# An antibody interface with a HicA family toxin

A threonine in a loop of the target lay where the heavy and light chains of the starting antibody met, touched by side chains from both. The target was an addiction module toxin of the HicA family from Pirellulaceae, possibly a single domain of it, and the binder was an antibody Fv. All structures and binding effects described here are computed estimates that experiments would have to confirm.

Target sequence: MGNQPQLPAREVIRKLKTFGFEKDRQKGSHVVMRNDSTGRSVTIPDHGNKPIRKGTLNSILRQSGVDPDAFWNA

Starting antibody: VH: QVQLVESGGNVVQPGRSLRLSCTASGFTFSSYDIHWVRQAPDKGLEWVAIISNQGYMKFYADSVKGRFTISRDNSKDTLYLQMNSLRAEDTAVYYCAKMIGGKSPPRDKDVWGQGTTVTVSS VL: DIQMTQSPSTLSASVGDRVTITCRASQSVKDSLAWYQQKPGKAPKLLIYKASTLHSGVPSRFSGSGSGTEFTLTISGLQPDDFATYYCQQKYDSFTFGQGTKVEIK

Folding the sequences together gives this model.
Amino acid sequence: MGNQPQLPAREVIRKLKTFGFEKDRQKGSHVVMRNDSTGRSVTIPDHGNKPIRKGTLNSILRQSGVDPDAFWNA
Amino acid sequence: QVQLVESGGNVVQPGRSLRLSCTASGFTFSSYDIHWVRQAPDKGLEWVAIISNQGYMKFYADSVKGRFTISRDNSKDTLYLQMNSLRAEDTAVYYCAKMIGGKSPPRDKDVWGQGTTVTVSS
Amino acid sequence: DIQMTQSPSTLSASVGDRVTITCRASQSVKDSLAWYQQKPGKAPKLLIYKASTLHSGVPSRFSGSGSGTEFTLTISGLQPDDFATYYCQQKYDSFTFGQGTKVEIK
């Protein structure tokens, strides 16, 4: 997994949409996205242009089940 | 003639590996998420894993996580289950299944294979 | 994973009876609930999805109800073909099955 760039929430959301995730609801600054076909939901902290921390992004990717290489290339 | 057919079931010793295959026909395999479901002798159904239509998303039941790997080759209309570090509790009939949901196209149907039997014993 | 608990585990009934099987989820699965029928040596057959939608070709004596955490399958006017094991399955997260309910002839 080399040194990956950090992404703002809008870019993470955009990438997840290409894998069938859609915005389900929002809890304050947290956006919940769900893929109804695979039965998975992920929560994304949206702080505008501030990048999502590496550990949080890794957790989002793990919860989403999306192949990391496919995610980064999306 | 929509069909899923499992193969590769066998009798193996604990700690060994086995690979199951599931071949699809009569529908566009690459359009659908596919599941593995198992059933131990005289027991209920247990969901095992799902793989998304293009293979980019995979999920596993806690009981098999880290030991089993689901994969697919859409050019061969084939689904696979690689089972490593097999245990006696993995003994079951293994089904592959195309399951419909609320967003399924009209006239779409559940499709299950006949099952393939895996026995893990000394 | 979401746990699915069916009751009863076994049910004895006669042809013509109205039988009800319940399924409880450990947390809300909204309406993402399916019911399956299985006979010995055969793959499961889908009866109902989205809690209450009858699958194509399934007799209307089968009906499903509920949402959130509590669901029921009802067979009105039990027929000989209906003696089987029934499973609920949530499709909201991790696709978990209930433990099954065997419907036996009285």
């Amino acid at each position: 997994m080399g040194n990956q760039p950090q992404l703002p929430a809008r870019e993470v959301i955009r990438k997840l949409k290409t894998f069938g995730f859609e915005k389900d609801r929002q809890k304050g600054s947290h956006v919940v996205m769900r893929n109804d076909s695979t039965g998975r939901s992920v929560t994304i902290p949206d702080h505008g242009n501030k990048p999502i921390r590496k550990g949080t992004l890794n957790s989002i990717l793990r919860q989403s089940g999306v192949d990391p290489d496919a995610f980064w290339n999306a | 003639q929509v069909q899923l057919v499992e193969s590769g079931g066998n009798v193996v010793q604990p700690g060994r590996s086995l690979r199951l295959s599931c071949t699809a026909s009569g529908f566009t395999f690459s359009s659908y998420d596919i599941h593995w479901v198992r059933q131990a002798p005289d027991k209920g159904l247990e969901w095992v894993a799902i793989i998304s239509n293009q293979g980019y998303m995979k999920f596993y039941a806690d009981s098999v996580k880290g030991r089993f790997t689901i994969s697919r080759d859409n050019s061969k209309d084939t689904l696979y289950l690689q089972m490593n570090s097999l245990r006696a509790e993995d003994t079951a009939v293994y089904y592959c299944a195309k399951m419909i949901g609320g967003k399924s196209p009209p006239r779409d149907k559940d499709v299950w294979g006949q099952g393939t039997t895996v026995t893990v014993s000394s | 994973d979401i746990q699915m608990t069916q009751s009863p585990s076994t049910l004895s009934a006669s042809v013509g009876d109205r039988v009800t099987i319940t399924c409880r989820a450990s947390q809300s699965v909204k309406d993402s609930l399916a019911w399956y029928q299985q006979k010995p040596g055969k793959a499961p057959k889908l009866l109902i999805y989205k809690a209450s939608t009858l699958h194509s070709g399934v007799p209307s004596r089968f009906s499903g109800s509920g949402s959130g955490t509590e669901f029921t399958l009802t067979i009105s006017g039990l027929q000989p073909d209906d003696f089987a094991t029934y499973y609920c399955q949530q499709k909201y997260d991790s696709f978990t099955f209930g433990q099954g309910t065997k419907v036996e002839i009285k």

Numbering runs sequentially along each chain. Antibody residues are marked heavy-chain or light-chain, and all others belong to the target. Each step altered the parent, meaning the best design up to that point.

## The CDR-H2 face and its neighbours

The first step was heavy-chain M57N, in CDR-H2, where the methionine lay against Phe19, Thr38, Gly65 and Val66. Predicted binding was weaker. The variant could not be placed reliably on the target, but a short, polar amide probably covered this largely nonpolar patch poorly.

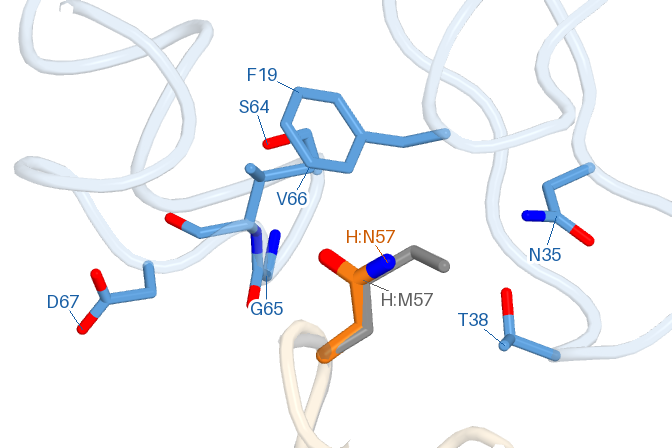
Heavy-chain M57N overlaid on the parent's pose near Phe19, Thr38, Gly65 and Val66, with the old side chain gray, the new one orange and target residues blue. The close-ups each come from a single predicted structure, whose polar contacts are dashed; a bond that most other predictions lack is treated as absent in the text.

Heavy-chain F59L/K103V replaced a CDR-H2 phenylalanine that touched Thr38, Arg40, Ser64 and Gly65, and a CDR-H3 lysine that formed a salt bridge with Asp36. The pair was predicted to destabilize the complex, and the binding mode became uncertain. Losing either the broad ring or the charge could have been responsible.

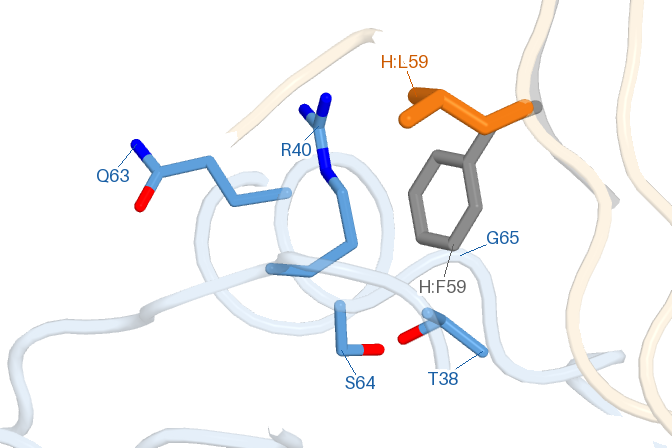
Heavy-chain F59L overlaid on the parent's pose beside Thr38, Arg40, Ser64 and Gly65.

In CDR-L3, light-chain Y92R removed a tyrosine that rested on Arg34 and made a backbone hydrogen bond to it. Predicted binding weakened, with no dependable pose. An added positive charge may have been unwelcome so near Arg34 and Arg25.

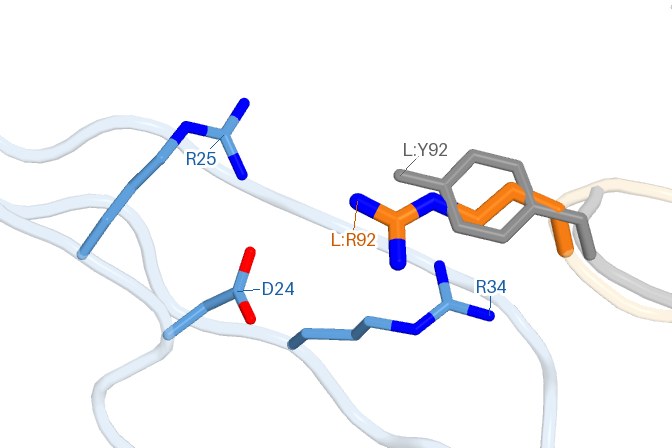
Light-chain Y92R with Asp24, Arg25 and Arg34.

Heavy-chain I50T changed a CDR-H2 isoleucine that only grazed Ser37 and Thr38. This too was predicted to destabilize the complex, and the model settled on no clear arrangement. Such marginal contacts explained little, although the isoleucine may have supported neighbouring side chains.

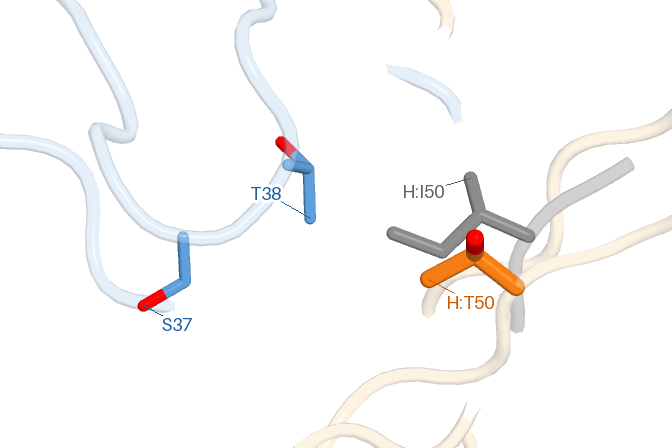
Heavy-chain I50T with Ser37 and Thr38.

## Around Arg34 and Asp36

Light-chain S32Y altered a CDR-L1 serine that had no consistent contact with the target. Predicted binding was much stronger, and the variant became the parent. The tyrosine lay against Arg34, probably because a long aromatic side chain could reach the arginine and offer it a flat surface. Heavy-chain Ile50 also came to rest on Thr38, and light-chain Lys91 gained a backbone hydrogen bond to Arg34, suggesting a closer fit across both chains.

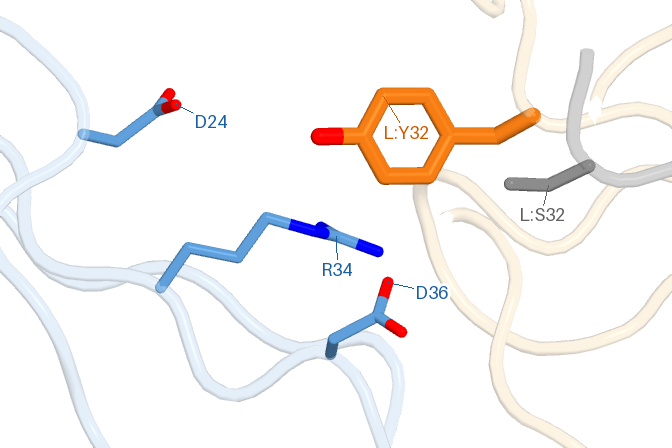
Light-chain S32Y with Asp24, Arg34 and Asp36.

The next step combined heavy-chain G101N, at a CDR-H3 glycine that brushed Asp36, with light-chain Y32S, which removed the ring from Arg34. Together they were predicted to destabilize the complex greatly. The asparagine only skimmed Asp36 and Ser37, and the serine found no lasting partner. Heavy-chain Lys103 regained its salt bridge with Asp36, but heavy-chain Ile50 left Thr38 and heavy-chain Met57 left Phe21, which it touched in the parent. Reversing the earlier gain could account for much of this, so the asparagine's own effect remained unknown.

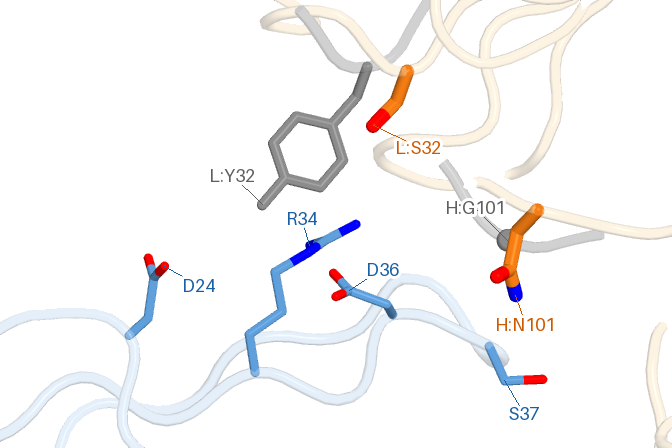
Light-chain Y32S and heavy-chain G101N with Asp24, Arg34, Asp36 and Ser37.

## The patch beside Phe19

Heavy-chain M57L replaced the methionine that now spanned Phe19, Phe21, Thr38, Gly65 and Val66. Predicted binding became much weaker. Leucine touched the same residues, so the contacts did not explain the loss, though its branched end may have fitted less comfortably.

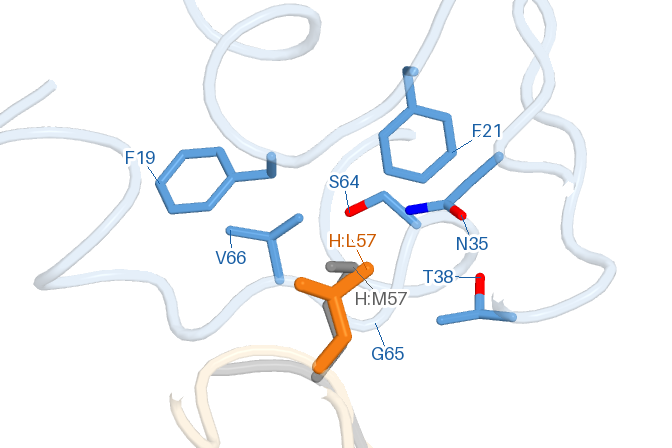
Heavy-chain M57L with Phe19, Phe21, Thr38, Gly65 and Val66.

Heavy-chain Y56D/M57W changed that methionine together with the adjacent tyrosine, which leaned on Phe19 and Ala70 and shared a backbone-to-backbone hydrogen bond with Asp67. A large destabilization was predicted, and the variant had no trustworthy pose. The aspartate may have been repelled by Asp67, or the tryptophan may have been too bulky; this step could not separate them.

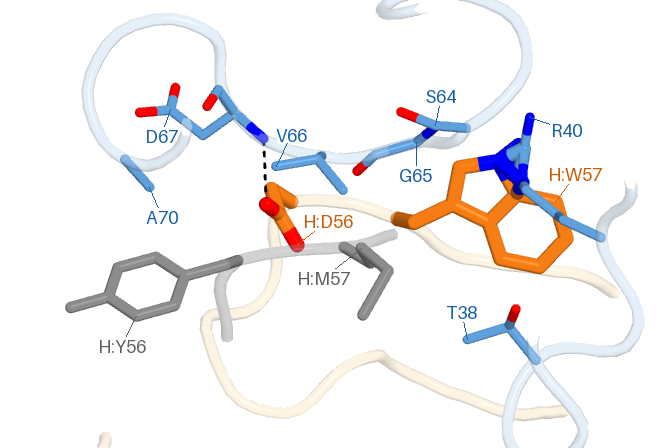
Heavy-chain Y56D/M57W with Thr38, Gly65, Val66, Asp67 and Ala70.

Heavy-chain Y56V exchanged the same tyrosine, on Phe19 and Ala70, for a small nonpolar residue. Predicted binding was essentially unchanged, and the parent was retained. Valine kept both contacts and the main-chain bond to Asp67, so the aromatic ring appeared dispensable.

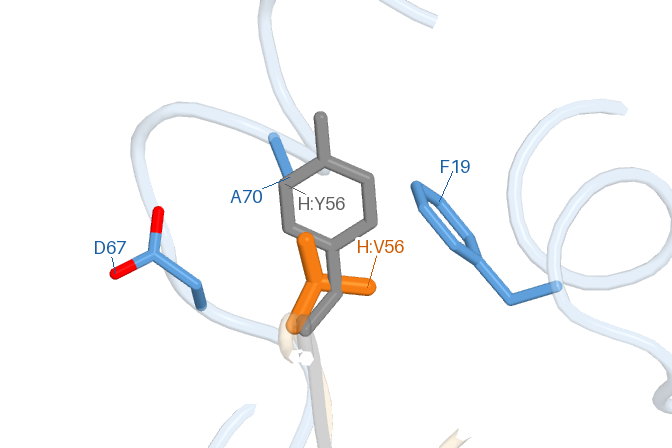
Heavy-chain Y56V with Phe19, Asp67 and Ala70.

With heavy-chain Y56K, a lysine took the tyrosine's place against Phe19 and Ala70. The substitution was predicted to destabilize the complex. Those contacts and the bond to Asp67 persisted, but heavy-chain Met57 no longer reached Phe21. A flexible, charged side chain probably suited this nonpolar surface less well than tyrosine or valine.

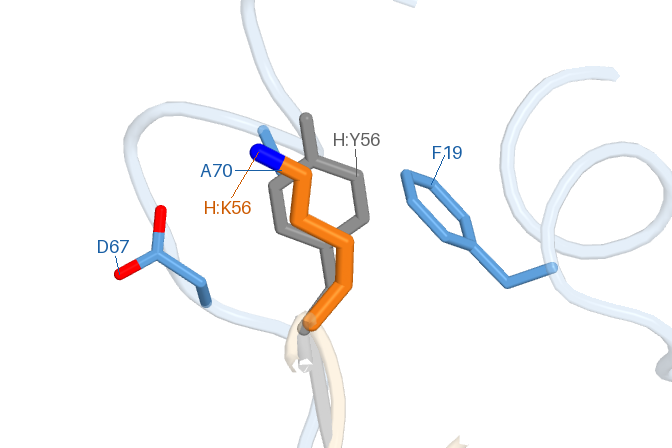
Heavy-chain Y56K with Phe19, Asp67 and Ala70.

## CDR-H3, the light-chain loops and CDR-H2

Heavy-chain G101L put a side chain on the glycine that lightly touched Asp36. The result was much weaker predicted binding. Leucine pressed against Ser37, while heavy-chain Ile50 lost Thr38, heavy-chain Met57 lost Phe21, and light-chain Lys91 lost its bond to Arg34. The added bulk may have wedged the partners apart or bent CDR-H3, so that a local contact came at the expense of more distant ones.

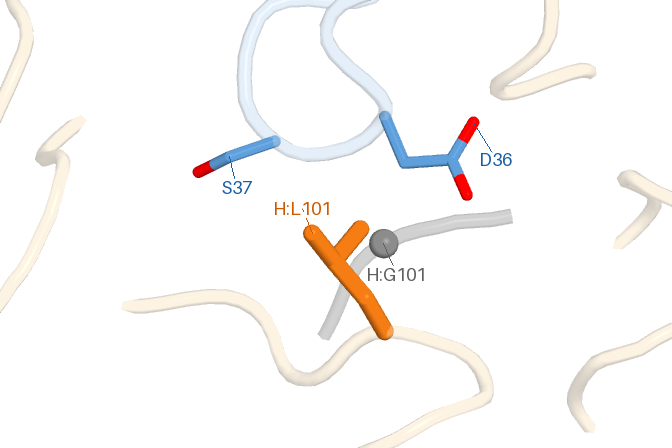
Heavy-chain G101L with Asp36 and Ser37.

Light-chain K91Q replaced the CDR-L3 lysine whose backbone bonded to Arg34. It was predicted to destabilize the complex markedly. Glutamine preserved the hydrogen bond, leaving the loss unexplained by target contacts. The lysine side chain may have had a role within the antibody itself.

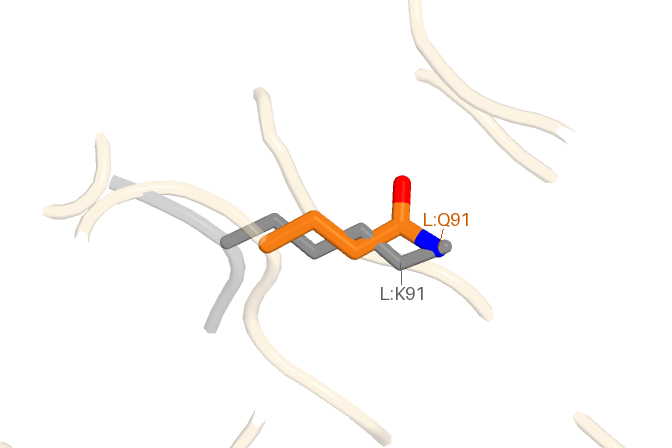
Light-chain K91Q, with no target residue near enough to be drawn.

Light-chain Y32V exchanged the ring on Arg34 for a short, branched side chain. Predicted binding fell steeply. Valine made no sustained contact with the target, and the return of the salt bridge between heavy-chain Lys103 and Asp36 did not compensate. Like serine, valine was probably too short, so nonpolar character alone did not suffice.

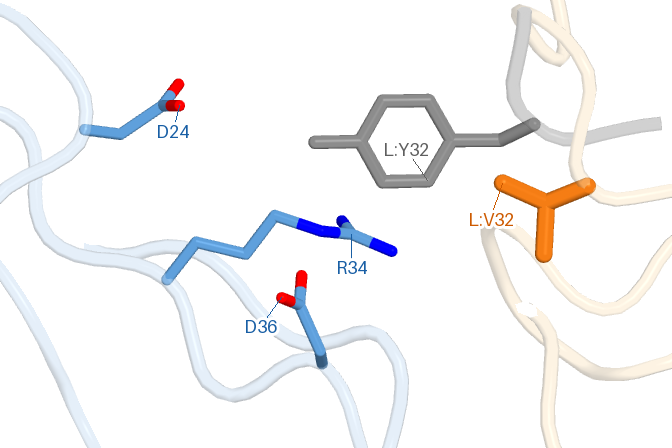
Light-chain Y32V with Asp24, Arg34 and Asp36.

Heavy-chain K103N altered a lysine that, in this parent, engaged Asp36 through a backbone hydrogen bond. Predicted binding was far weaker. Asparagine merely brushed Ser37, heavy-chain Ile50 parted from Thr38, and light-chain Tyr32 and Lys91 both lost Arg34. The lysine's length or positive charge near Asp36 may have helped to seat the whole antibody, even without a steady salt bridge.

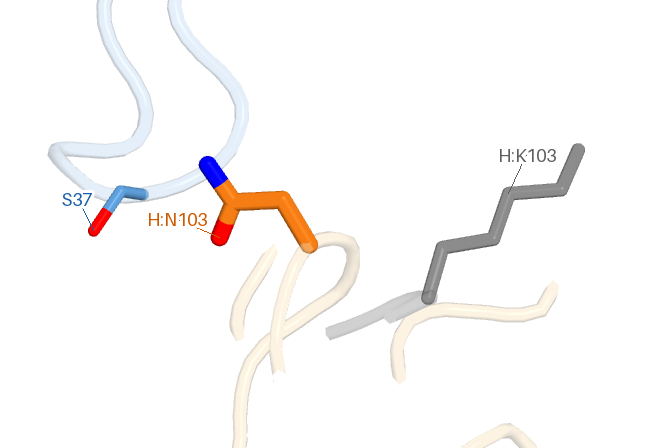
Heavy-chain K103N beside Ser37, with the parent overlaid on the variant's pose.

Heavy-chain I50N and light-chain Y32E were then made together, replacing the isoleucine on Thr38 and the tyrosine on Arg34. The combination was predicted to destabilize the complex severely, and no reliable pose emerged. Glutamate could in principle pair with Arg34, but Asp24 and Asp36 lay nearby and might have repelled it. Its effect could not be distinguished from that of the polar asparagine.

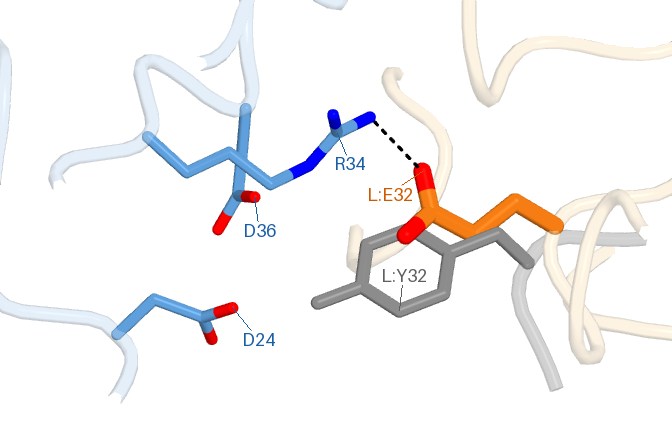
Light-chain Y32E with Asp24, Arg34 and Asp36.

Heavy-chain M57W, now on its own, replaced the methionine lying across Phe19, Phe21, Thr38, Gly65 and Val66. Predicted binding was much weaker and the placement uncertain. The indole was probably too large for the space, and could by itself have accounted for the result of heavy-chain Y56D/M57W.

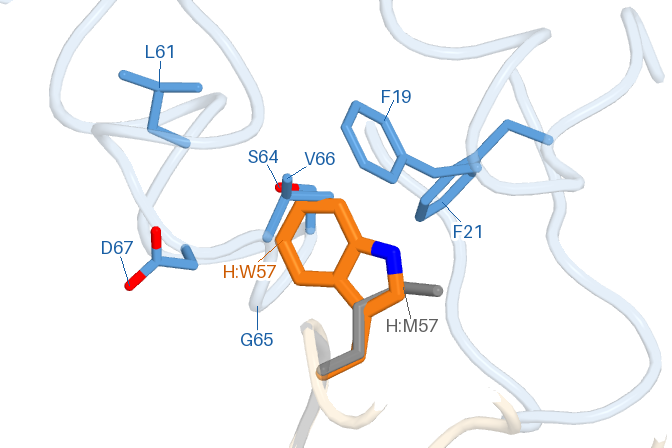
Heavy-chain M57W overlaid on the parent's pose among Phe19, Phe21, Leu61, Gly65 and Val66.

Heavy-chain Q54K/M57I changed the same methionine along with a CDR-H2 glutamine that had no regular target contact. The pair was predicted to stabilize the complex and was carried into the new parent. Isoleucine kept Thr38, Gly65 and Val66 but reached neither Phe19 nor Phe21, and heavy-chain Phe59 lost Thr38. The lysine remained clear of the target. These contacts did not explain the gain. Isoleucine's branching close to the backbone may have fitted where leucine's shape did not, or the lysine may have acted electrostatically at a distance, but neither substitution was tested alone.

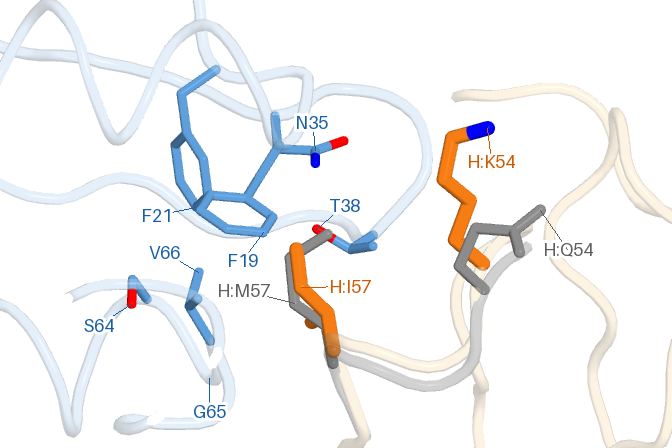
Heavy-chain Q54K/M57I with Phe19, Phe21, Thr38, Gly65 and Val66.

## Along Gly39 and Arg40

Light-chain S94L replaced a CDR-L3 serine whose main chain was hydrogen-bonded to that of Gly39. Predicted binding was stronger, and the substitution was kept. Leucine preserved the bond and lay against Arg40, probably covering the aliphatic part of its side chain. Light-chain Asp93 also recovered the salt bridge with Arg40 seen in the starting design, and heavy-chain Lys103 came into close contact with Asp36.

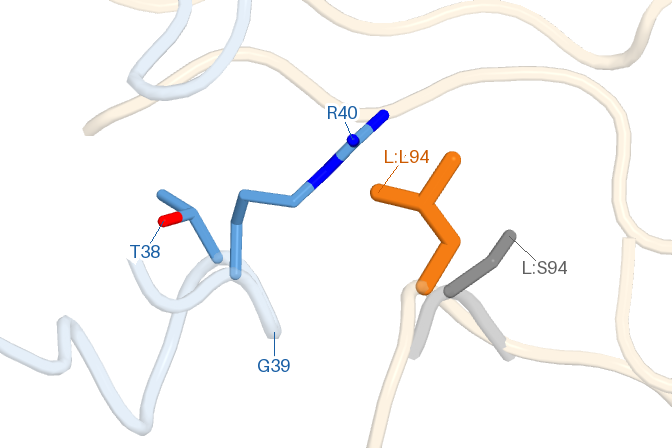
Light-chain S94L with Thr38, Gly39 and Arg40.

## The assembled interface

The best design carried heavy-chain Q54K/M57I and light-chain S32Y/S94L. Its predicted binding was much stronger than that of the starting antibody, and its interface was modelled with confidence.

Final antibody: VH: QVQLVESGGNVVQPGRSLRLSCTASGFTFSSYDIHWVRQAPDKGLEWVAIISNKGYIKFYADSVKGRFTISRDNSKDTLYLQMNSLRAEDTAVYYCAKMIGGKSPPRDKDVWGQGTTVTVSS VL: DIQMTQSPSTLSASVGDRVTITCRASQSVKDYLAWYQQKPGKAPKLLIYKASTLHSGVPSRFSGSGSGTEFTLTISGLQPDDFATYYCQQKYDLFTFGQGTKVEIK

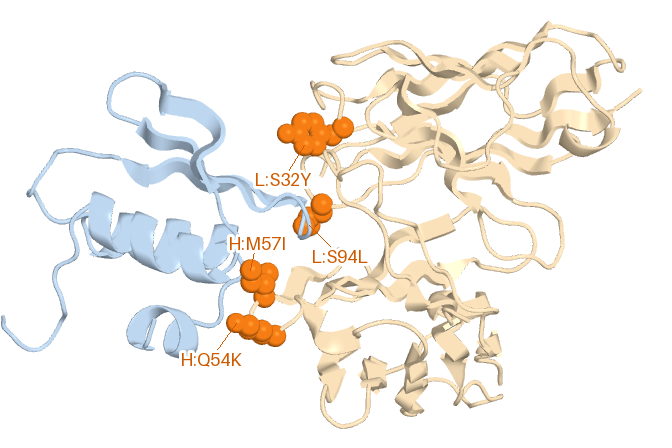
The final complex, with the target pale blue, the antibody pale orange and side chains that differ from the start shown as orange spheres.

The predictions favored a binder that gripped the stretch from Arg34 to Arg40 and covered both arginines. Arg34 was best served by an aromatic ring at light-chain position 32, with backbone hydrogen bonds from light-chain positions 91 and 92, where lysine and tyrosine were preferred. Arg40 suited a nonpolar leucine at light-chain position 94 beside the acidic light-chain Asp93. Near Asp36 and Ser37, the models favored lysine at heavy-chain position 103 and glycine at heavy-chain position 101, while the hydrogen bond from heavy-chain Asp33 to Ser37 persisted untested.

The surface running from Thr38 to Phe19 favored nonpolar CDR-H2 residues: isoleucine at heavy-chain position 50, tyrosine or valine at 56, and methionine or isoleucine at 57, the latter assessed only alongside heavy-chain Lys54. Heavy-chain Phe59 completed this face but was never varied alone. The predictions argued against asparagine, leucine or tryptophan at heavy-chain position 57, polar or charged replacements at heavy-chain positions 50 and 56, bulk at heavy-chain position 101, short side chains at light-chain position 32, and arginine at light-chain position 92.